The target is a DUF4242 domain-containing protein from Polyangiales, possibly a single domain of it.

Target sequence: MARIVVDQHFQRPLTEDDYTRTARRLDVRLDEHGAAWRRSYLSQDRFRMTCEFEARDVDAVRDAYLEADVPFDAIWGADVSAVEDYPELLEKLNEVEGELEEASAPRRTRRRSRSHQEARH

Starting nanobody, numbered sequentially rather than by an antibody scheme: QVQLQESGGGLVQPGGSLRLSCAASGRTSSFYIMGWFRQAPGKGREFVASILWSDGDTDYTDSVKGRFTISRDNAKNTMYLQMNNLKPEDTATYYCARGFPFFGGDFGGSVDHWGQGTQVTVSS

Structure prediction before any mutation:
Amino acid sequence: MARIVVDQHFQRPLTEDDYTRTARRLDVRLDEHGAAWRRSYLSQDRFRMTCEFEARDVDAVRDAYLEADVPFDAIWGADVSAVEDYPELLEKLNEVEGELEEASAPRRTRRRSRSHQEARH
Amino acid sequence: QVQLQESGGGLVQPGGSLRLSCAASGRTSSFYIMGWFRQAPGKGREFVASILWSDGDTDYTDSVKGRFTISRDNAKNTMYLQMNNLKPEDTATYYCARGFPFFGGDFGGSVDHWGQGTQVTVSS
């Protein structure tokens, strides 16, 4: 498995509706190609997004995007370096996060790109 | 076509426990958030708990924190809700849900599939 990165930009700020419709179309094609989403970064002004996937190669993800008719600027394979690859740094990071989040539960590095709310219907 | 099937509801006394299950037919991709909502008679549907399928990250409504635990089994394509120390206020129909999260957005608004619901009754 390889880490694949997709860069996108939008002509107007990305809305939740546009994202949801696009994600649904893309999900079907990603699954057919054996690609799994890892995370996404949306710029604060919502004009740019970067998505990370695990897949066999770049072509698996590119084919999924093309088949789903989802525009992109670039798709590329990545080598990954992360704090989780360095146990001593991870321990130091967990200690710092524990000190900053003493009123909260998690000890590990945590990033939330999503939120949860009550159903409206 | 994806279908969600809940099970595990029932009648229990206050302080008791139940474990809800939600089996998904069809492939569940890493894009999804799955979760539980509940609806008491005469009230709106309320978020209970969620789990991100890709990494298992969880979230809970305040009133169930420390009592409920959501979990997943990827091999069985099944989500669970372990409910401990149940209270009369937990009485509701519990619905399994699947959605595509948006950055900081409303999970309930992103739901594209709902289960049929399973009744949980906590009676003294």

All structures and binding outcomes here are computed predictions, not measurements.

Round 1 applies Ile33Pro + Ser110Gly, in CDR1 and CDR3. The starting design has no reliably modelled pose, so neither original residue has known partners. The pair shifts predicted binding unfavorably. The variant cannot be placed either, leaving no contacts to explain the decline.

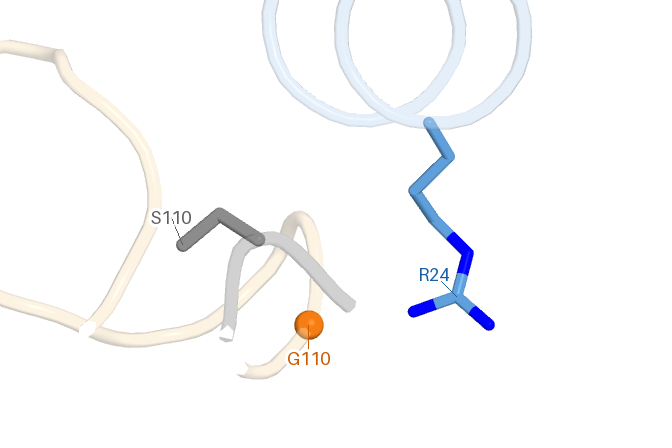
Ser110Gly near target Arg24, with the old binder laid onto the new pose (old side chain gray, new orange, target blue). Throughout, dashed lines are the polar contacts of just the one model drawn; a bond that most other predictions lack is treated as absent in the text.

Round 2 tests Pro101Gly in CDR3, also without known partners. With it, the binder is expected to track the starting design closely. Loosening the backbone yields no dependable pose, and the start remains the incumbent, the best design so far.

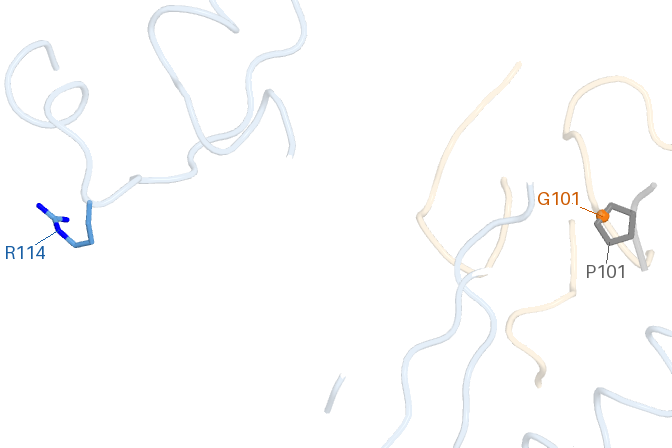
Pro101Gly with target Arg114.

Round 3 combines Phe31Met in CDR1 and Phe100Tyr in CDR3, again with no prior contacts to consult. The predicted effect is an improvement, and this variant becomes the incumbent. A defined pose emerges: Met31 lies against the target's helical Ala23 and Asp27 and strand residue Trp37, while Tyr100 meets target Ala23 and Arg24 and hydrogen-bonds to Asp27. A flexible nonpolar chain and an added hydroxyl plausibly suit this mixed surface, though their contributions are not separated.

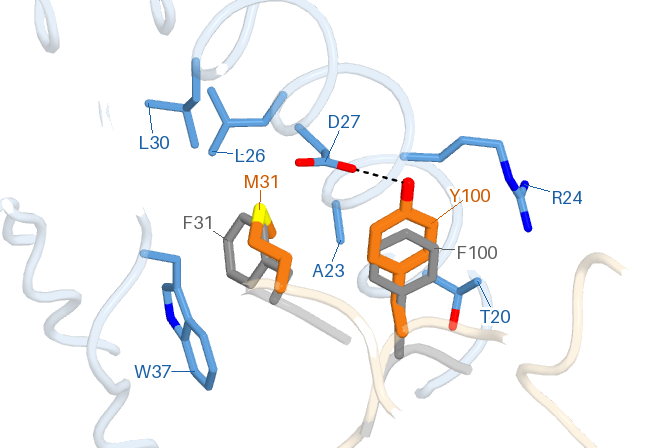
Phe31Met + Phe100Tyr with target Ala23, Arg24, Asp27 and Trp37.

Round 4 introduces Tyr32Trp + Phe102Ile. In CDR1, Tyr32 only grazes target Asp27; in CDR3, Phe102 nestles among target Leu14, Thr15, Glu16, Tyr19, Leu42 and Arg46. Predicted binding stays about where it was, and the incumbent stands. The pose moves, and Ile102 merely brushes target Glu16, Tyr19 and Thr20. Trp32 hydrogen-bonds to target Asp27 and binder Pro101 reaches target Trp37, gains that may offset the lost ring.

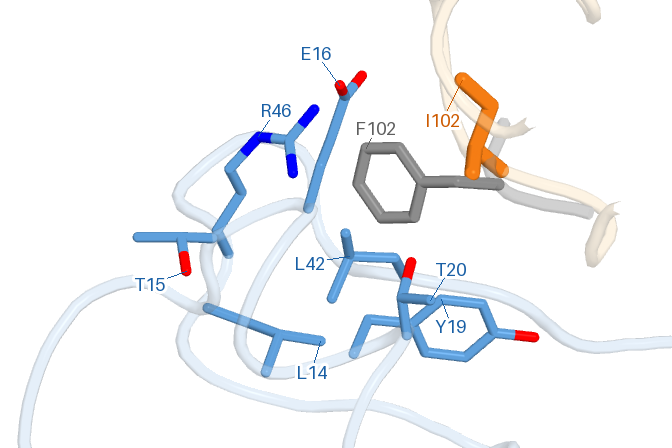
Phe102Ile with target Leu14, Glu16, Tyr19, Leu42 and Arg46.

Round 5 tests Arg27Lys + Phe103Ile. Arg27, in CDR1, forms a salt bridge with target Asp27 and contacts Val28 and Asp31; Phe103, in CDR3, covers target Tyr19, Ser40, Tyr41, Leu42 and Met49. This binder is predicted to underperform the incumbent. Its pose becomes uncertain. Charge and hydrophobicity are conserved, so the shape of the guanidinium or the ring may matter.

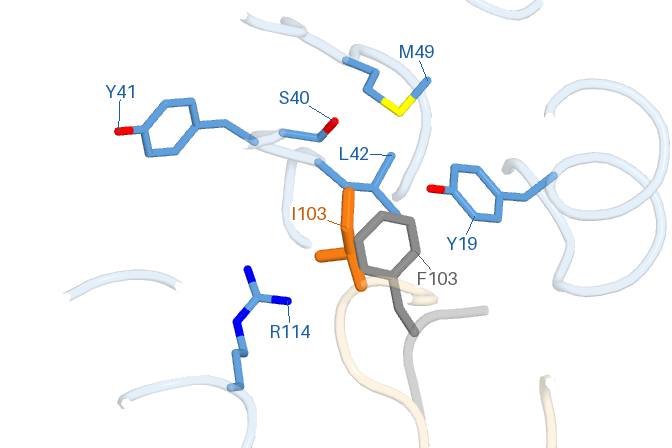
Phe103Ile with target Tyr19, Ser40, Tyr41, Leu42 and Met49.

Round 6 applies Met31Ile + Tyr100Pro, replacing two residues that share target Ala23 and Asp27. The predicted effect is a large reduction in binding. No reliable pose survives. Proline lacks tyrosine's aromatic ring and hydroxyl, and branched isoleucine may fit poorly beside target Trp37; either could be responsible.

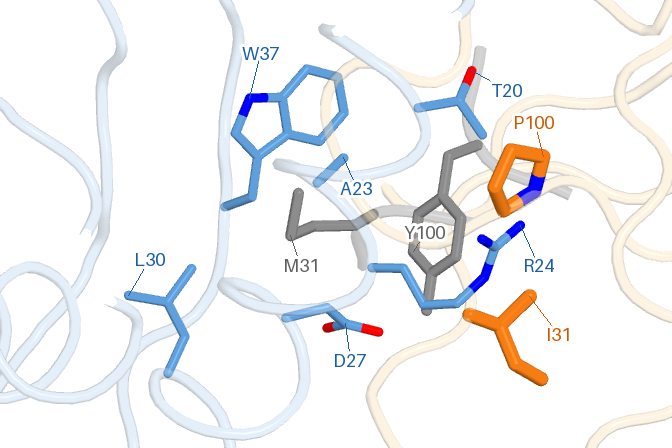
Met31Ile + Tyr100Pro laid onto the earlier pose, with target Ala23, Arg24, Asp27 and Trp37.

Round 7 pairs Tyr100Ala + Asp106Asn in CDR3. Tyr100 sits on the target helix, whereas Asp106 only skims target Glu16 and Gln117. Predicted binding shifts sharply for the worse. The binder can no longer be placed. Losing the ring and its bond to target Asp27 is the likelier cause, although the removed charge is not tested alone.

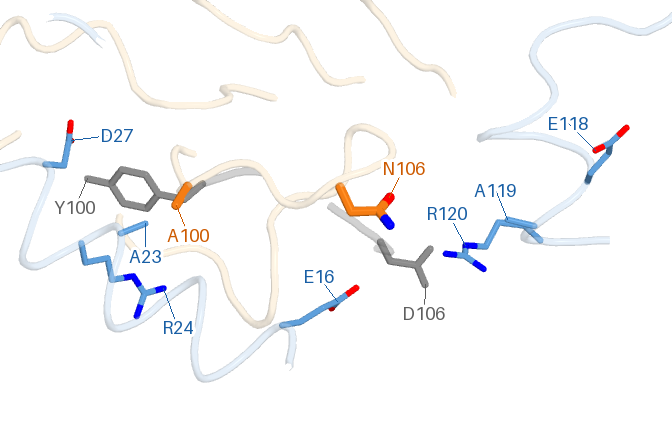
Tyr100Ala + Asp106Asn with target Glu16, Ala23, Arg24 and Asp27.

Round 8 tests Tyr32Lys, at the residue that grazes target Asp27. Carrying it, the binder is expected to fall short of the incumbent. The pose is unresolved, and the slight original contact does not explain why. A positive charge near an acidic partner is evidently no guarantee of a gain.

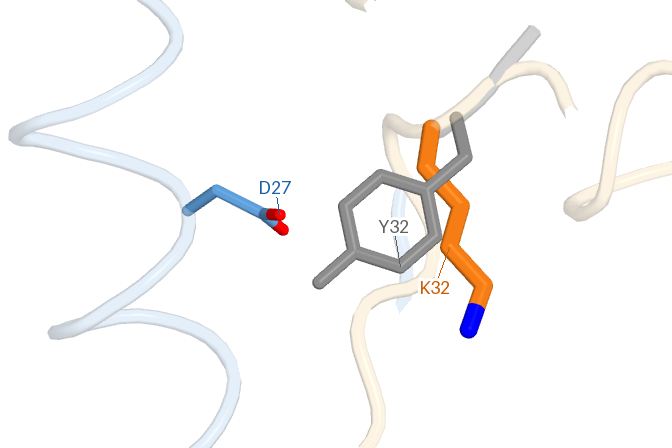
Tyr32Lys with target Asp27.

Round 9 makes the single mutation Met31Leu, where methionine spans target Ala23, Asp27 and Trp37. The computed effect is a reduction in binding. In a shifted pose, Leu31 keeps target Asp27 and Trp37 but loses Ala23. Methionine's longer, unbranched chain probably bridges helix and strand more effectively.

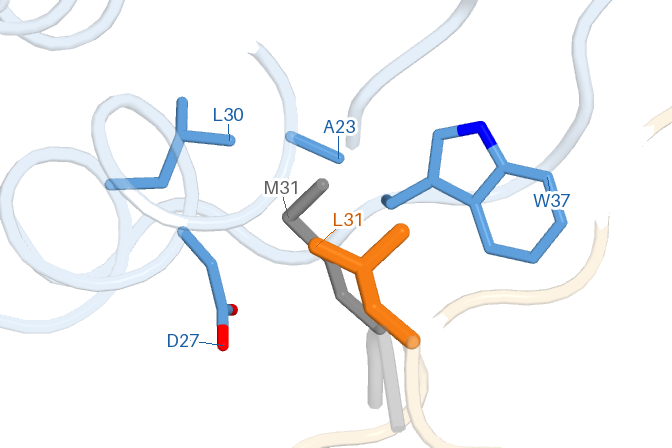
Met31Leu with target Ala23, Asp27, Leu30 and Trp37.

Round 10 introduces Thr28Trp in CDR1, where threonine lightly contacts target Asp31. Predicted binding is essentially unchanged, and the mutation is not retained. Trp28 finds no consistent partner, while binder Arg27 gains a salt bridge to target Asp31 and leaves Val28. The indole probably points away from the interface.

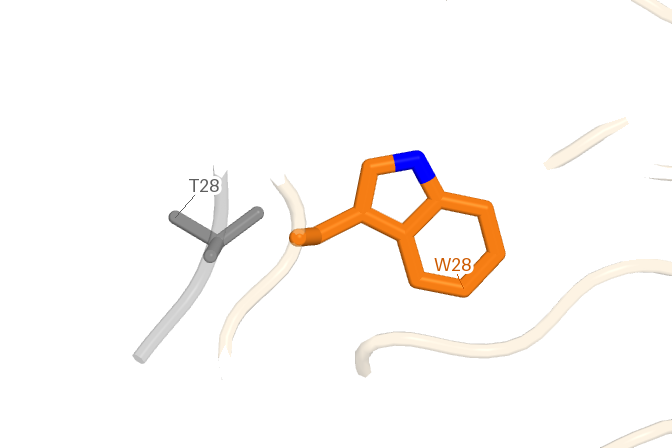
Thr28Trp, with no target residue close enough to draw.

Round 11 tests Met31Lys, again between target Ala23, Asp27 and Trp37. With lysine present, the binder is predicted to trail the incumbent. No dependable pose remains. Lysine is also long and unbranched, but its charge is probably costly against alanine and tryptophan, despite the nearby aspartate.

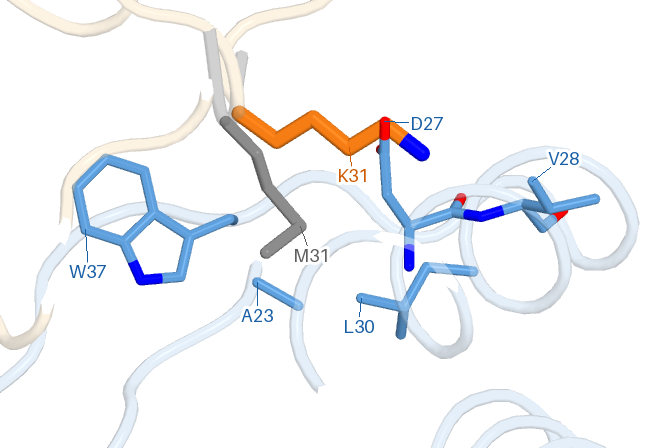
Met31Lys laid onto the earlier pose, with target Ala23, Asp27 and Trp37.

Round 12 combines Met31Val + Ser50Gln. Met31 links the target's helix and strand, while Ser50, in CDR2, has no regular partner. The predicted effect is weaker binding. The placement is again uncertain. Valine may be too short, consistent with the leucine result, but Gln50 could also disturb the nanobody.

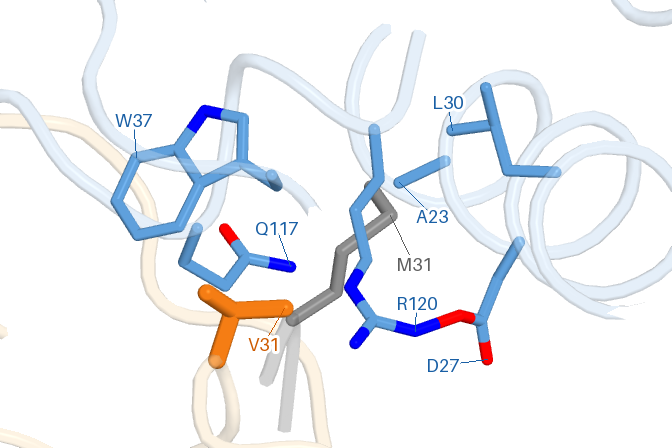
Met31Val with target Ala23, Asp27, Leu30 and Trp37.

Round 13 applies Tyr100Gln alone, replacing the residue that contacts target Ala23 and Arg24 and hydrogen-bonds to Asp27. Predicted binding moves strongly in the unfavorable direction. The defined pose disappears. Glutamine can still donate a hydrogen bond, so this position appears to need the ring's breadth and geometry, in agreement with the proline and alanine variants.

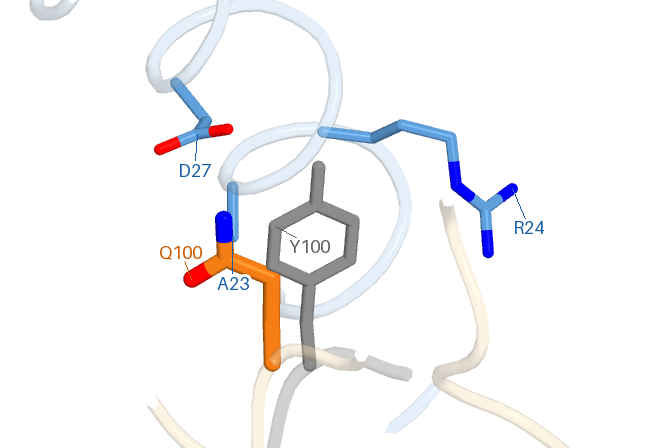
Tyr100Gln with target Ala23, Arg24 and Asp27.

Round 14 tests Tyr32Leu + Phe103Ala. Tyr32 is marginal at target Asp27, whereas Phe103 covers the patch around target Tyr19, Leu42 and Met49. The binder is expected to roughly match the incumbent, which stays. Leu32 remains marginal, and Ala103 just reaches target Ser40 and Leu42. The pose shifts: binder Arg27 pairs with target Asp31, binder Ser30 meets target Ala36, and Met31 meets target Leu30. These CDR1 gains may compensate for the missing ring.

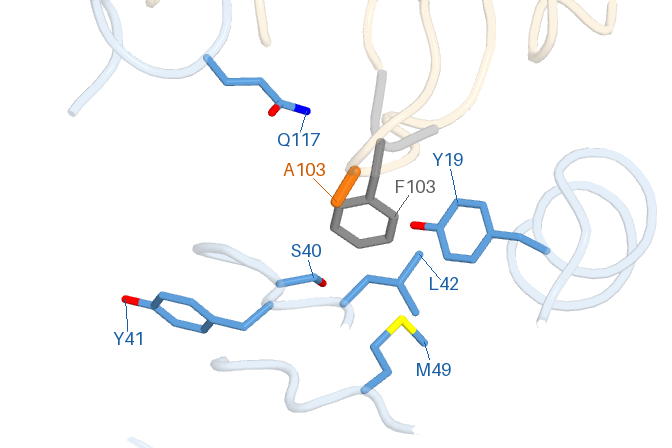
Phe103Ala with target Tyr19, Ser40, Tyr41, Leu42 and Met49.

Round 15 introduces Ser29Leu + Gly104Asp. Ser29, in CDR1, hydrogen-bonds to target Asp27, and Gly104, in CDR3, skims target Ser115. The predicted effect is an improvement, giving a new incumbent. In an adjusted pose, Leu29 rests along target Asp27, Val28 and Asp31, while Asp104 brushes target Arg112. Binder Ser30 now hydrogen-bonds to target Asp27 through backbone and side chain, and binder Arg27 leaves target Asp27 and Val28 for a salt bridge with Asp31. Fuller coverage of the helix may explain the gain, but neither mutation is isolated.

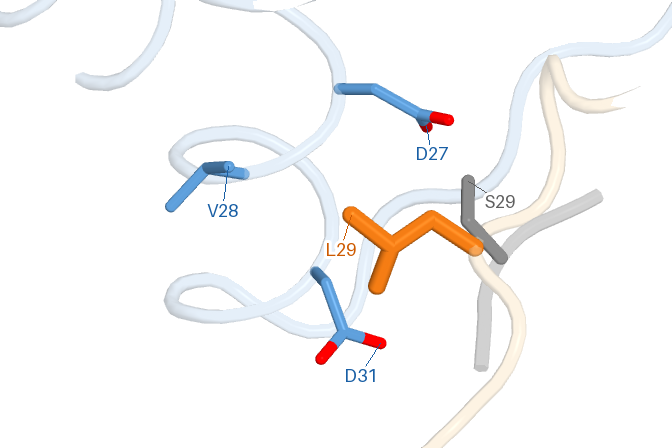
Ser29Leu with target Asp27, Val28 and Asp31.

Round 16 applies Ile33Trp + Ser54Trp. Ile33, in CDR1, leans on target Arg114, and Ser54, in CDR2, lightly meets target Trp37 and Arg38. Predicted binding shifts steeply downward. No reliable pose is found, perhaps because one or both indoles crowd the interface or distort the loops.

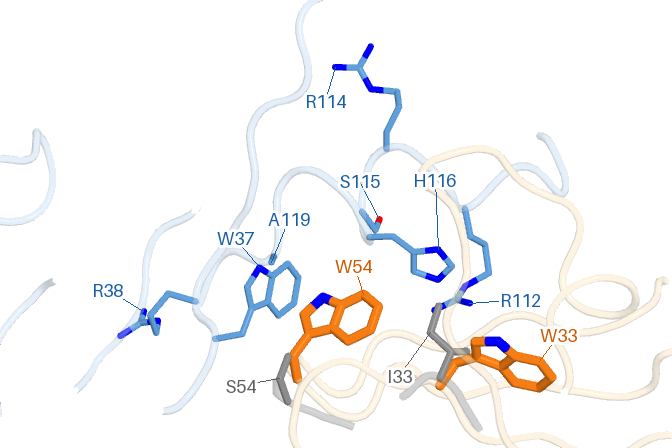
Ile33Trp + Ser54Trp with target Trp37, Arg38 and Arg114.

Round 17 tests Tyr32Gln, where tyrosine still only grazes target Asp27. With glutamine included, the binder is predicted to outbind the incumbent, and it takes its place. Gln32 is equally peripheral, the pose shifts, and binder Tyr100 loses a backbone hydrogen bond to target Thr20. These contacts do not account for the gain, which may be indirect.

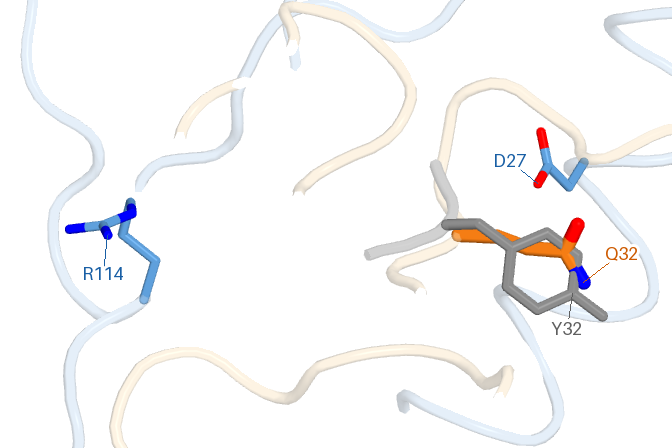
Tyr32Gln with target Asp27 and Arg114.

Round 18 combines Leu29Tyr + Phe103Tyr. Leu29 lies along target Asp27, Val28 and Asp31, and Phe103 against target Tyr19, Ser40, Leu42 and Met49. The computed effect is a reduction in binding. As the pose moves, Tyr29 keeps the same partners, but Tyr103 retains only target Leu42. A hydroxyl may be unwelcome in that largely nonpolar patch, though Tyr29 could share responsibility.

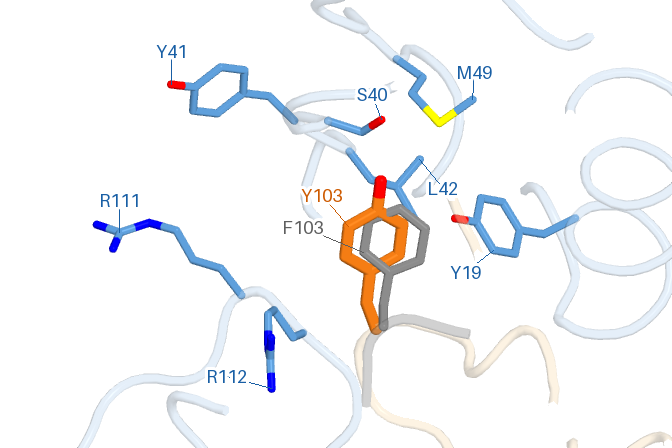
Phe103Tyr with target Tyr19, Ser40, Leu42 and Met49.

The best design is that of round 17, carrying Ser29Leu + Phe31Met + Tyr32Gln + Phe100Tyr + Gly104Asp. It has a confidently modelled interface and is predicted to bind far better than the start.

Final sequence: QVQLQESGGGLVQPGGSLRLSCAASGRTLSMQIMGWFRQAPGKGREFVASILWSDGDTDYTDSVKGRFTISRDNAKNTMYLQMNNLKPEDTATYYCARGYPFFDGDFGGSVDHWGQGTQVTVSS

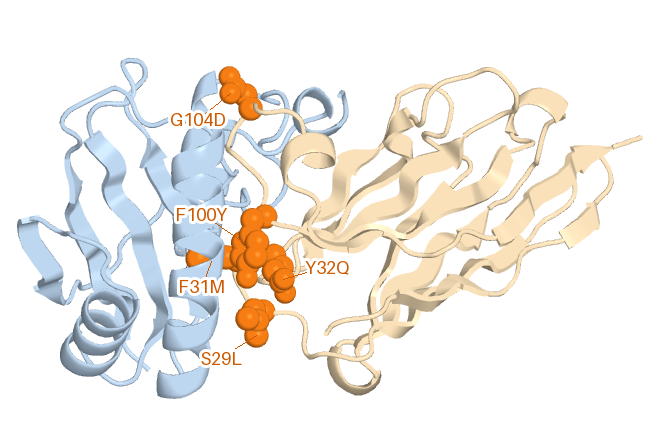
The final complex, target pale blue and binder pale orange, with side chains that differ from the start as orange spheres.

The predictions favor a binder that surrounds target Asp27 and covers the neighboring helix and strand. Binder position 100 calls most clearly for tyrosine, offering a ring to target Ala23 and Arg24 and a hydrogen bond to Asp27. Position 31 favors flexible, nonpolar methionine reaching from target Ala23 to Trp37. Binder Leu29 and Ser30 add packing and hydrogen bonds along the helix, and neutral, polar glutamine is preferred at 32. Binder Phe102 and Phe103 cover the region around target Tyr19 and Leu42, although each can be replaced at little predicted cost alongside a change at 32.

Complementary charges complete the modelled interface: binder Arg27, Asp59, Asp104 and Asp112 pair with target Asp31, Arg114, Arg46 and Arg24, respectively, though none is tested alone. The predictions disfavor non-aromatic residues at binder position 100, branched chains at 31, lysine at 31 or 32, paired tryptophans at 33 and 54, and paired tyrosines at 29 and 103.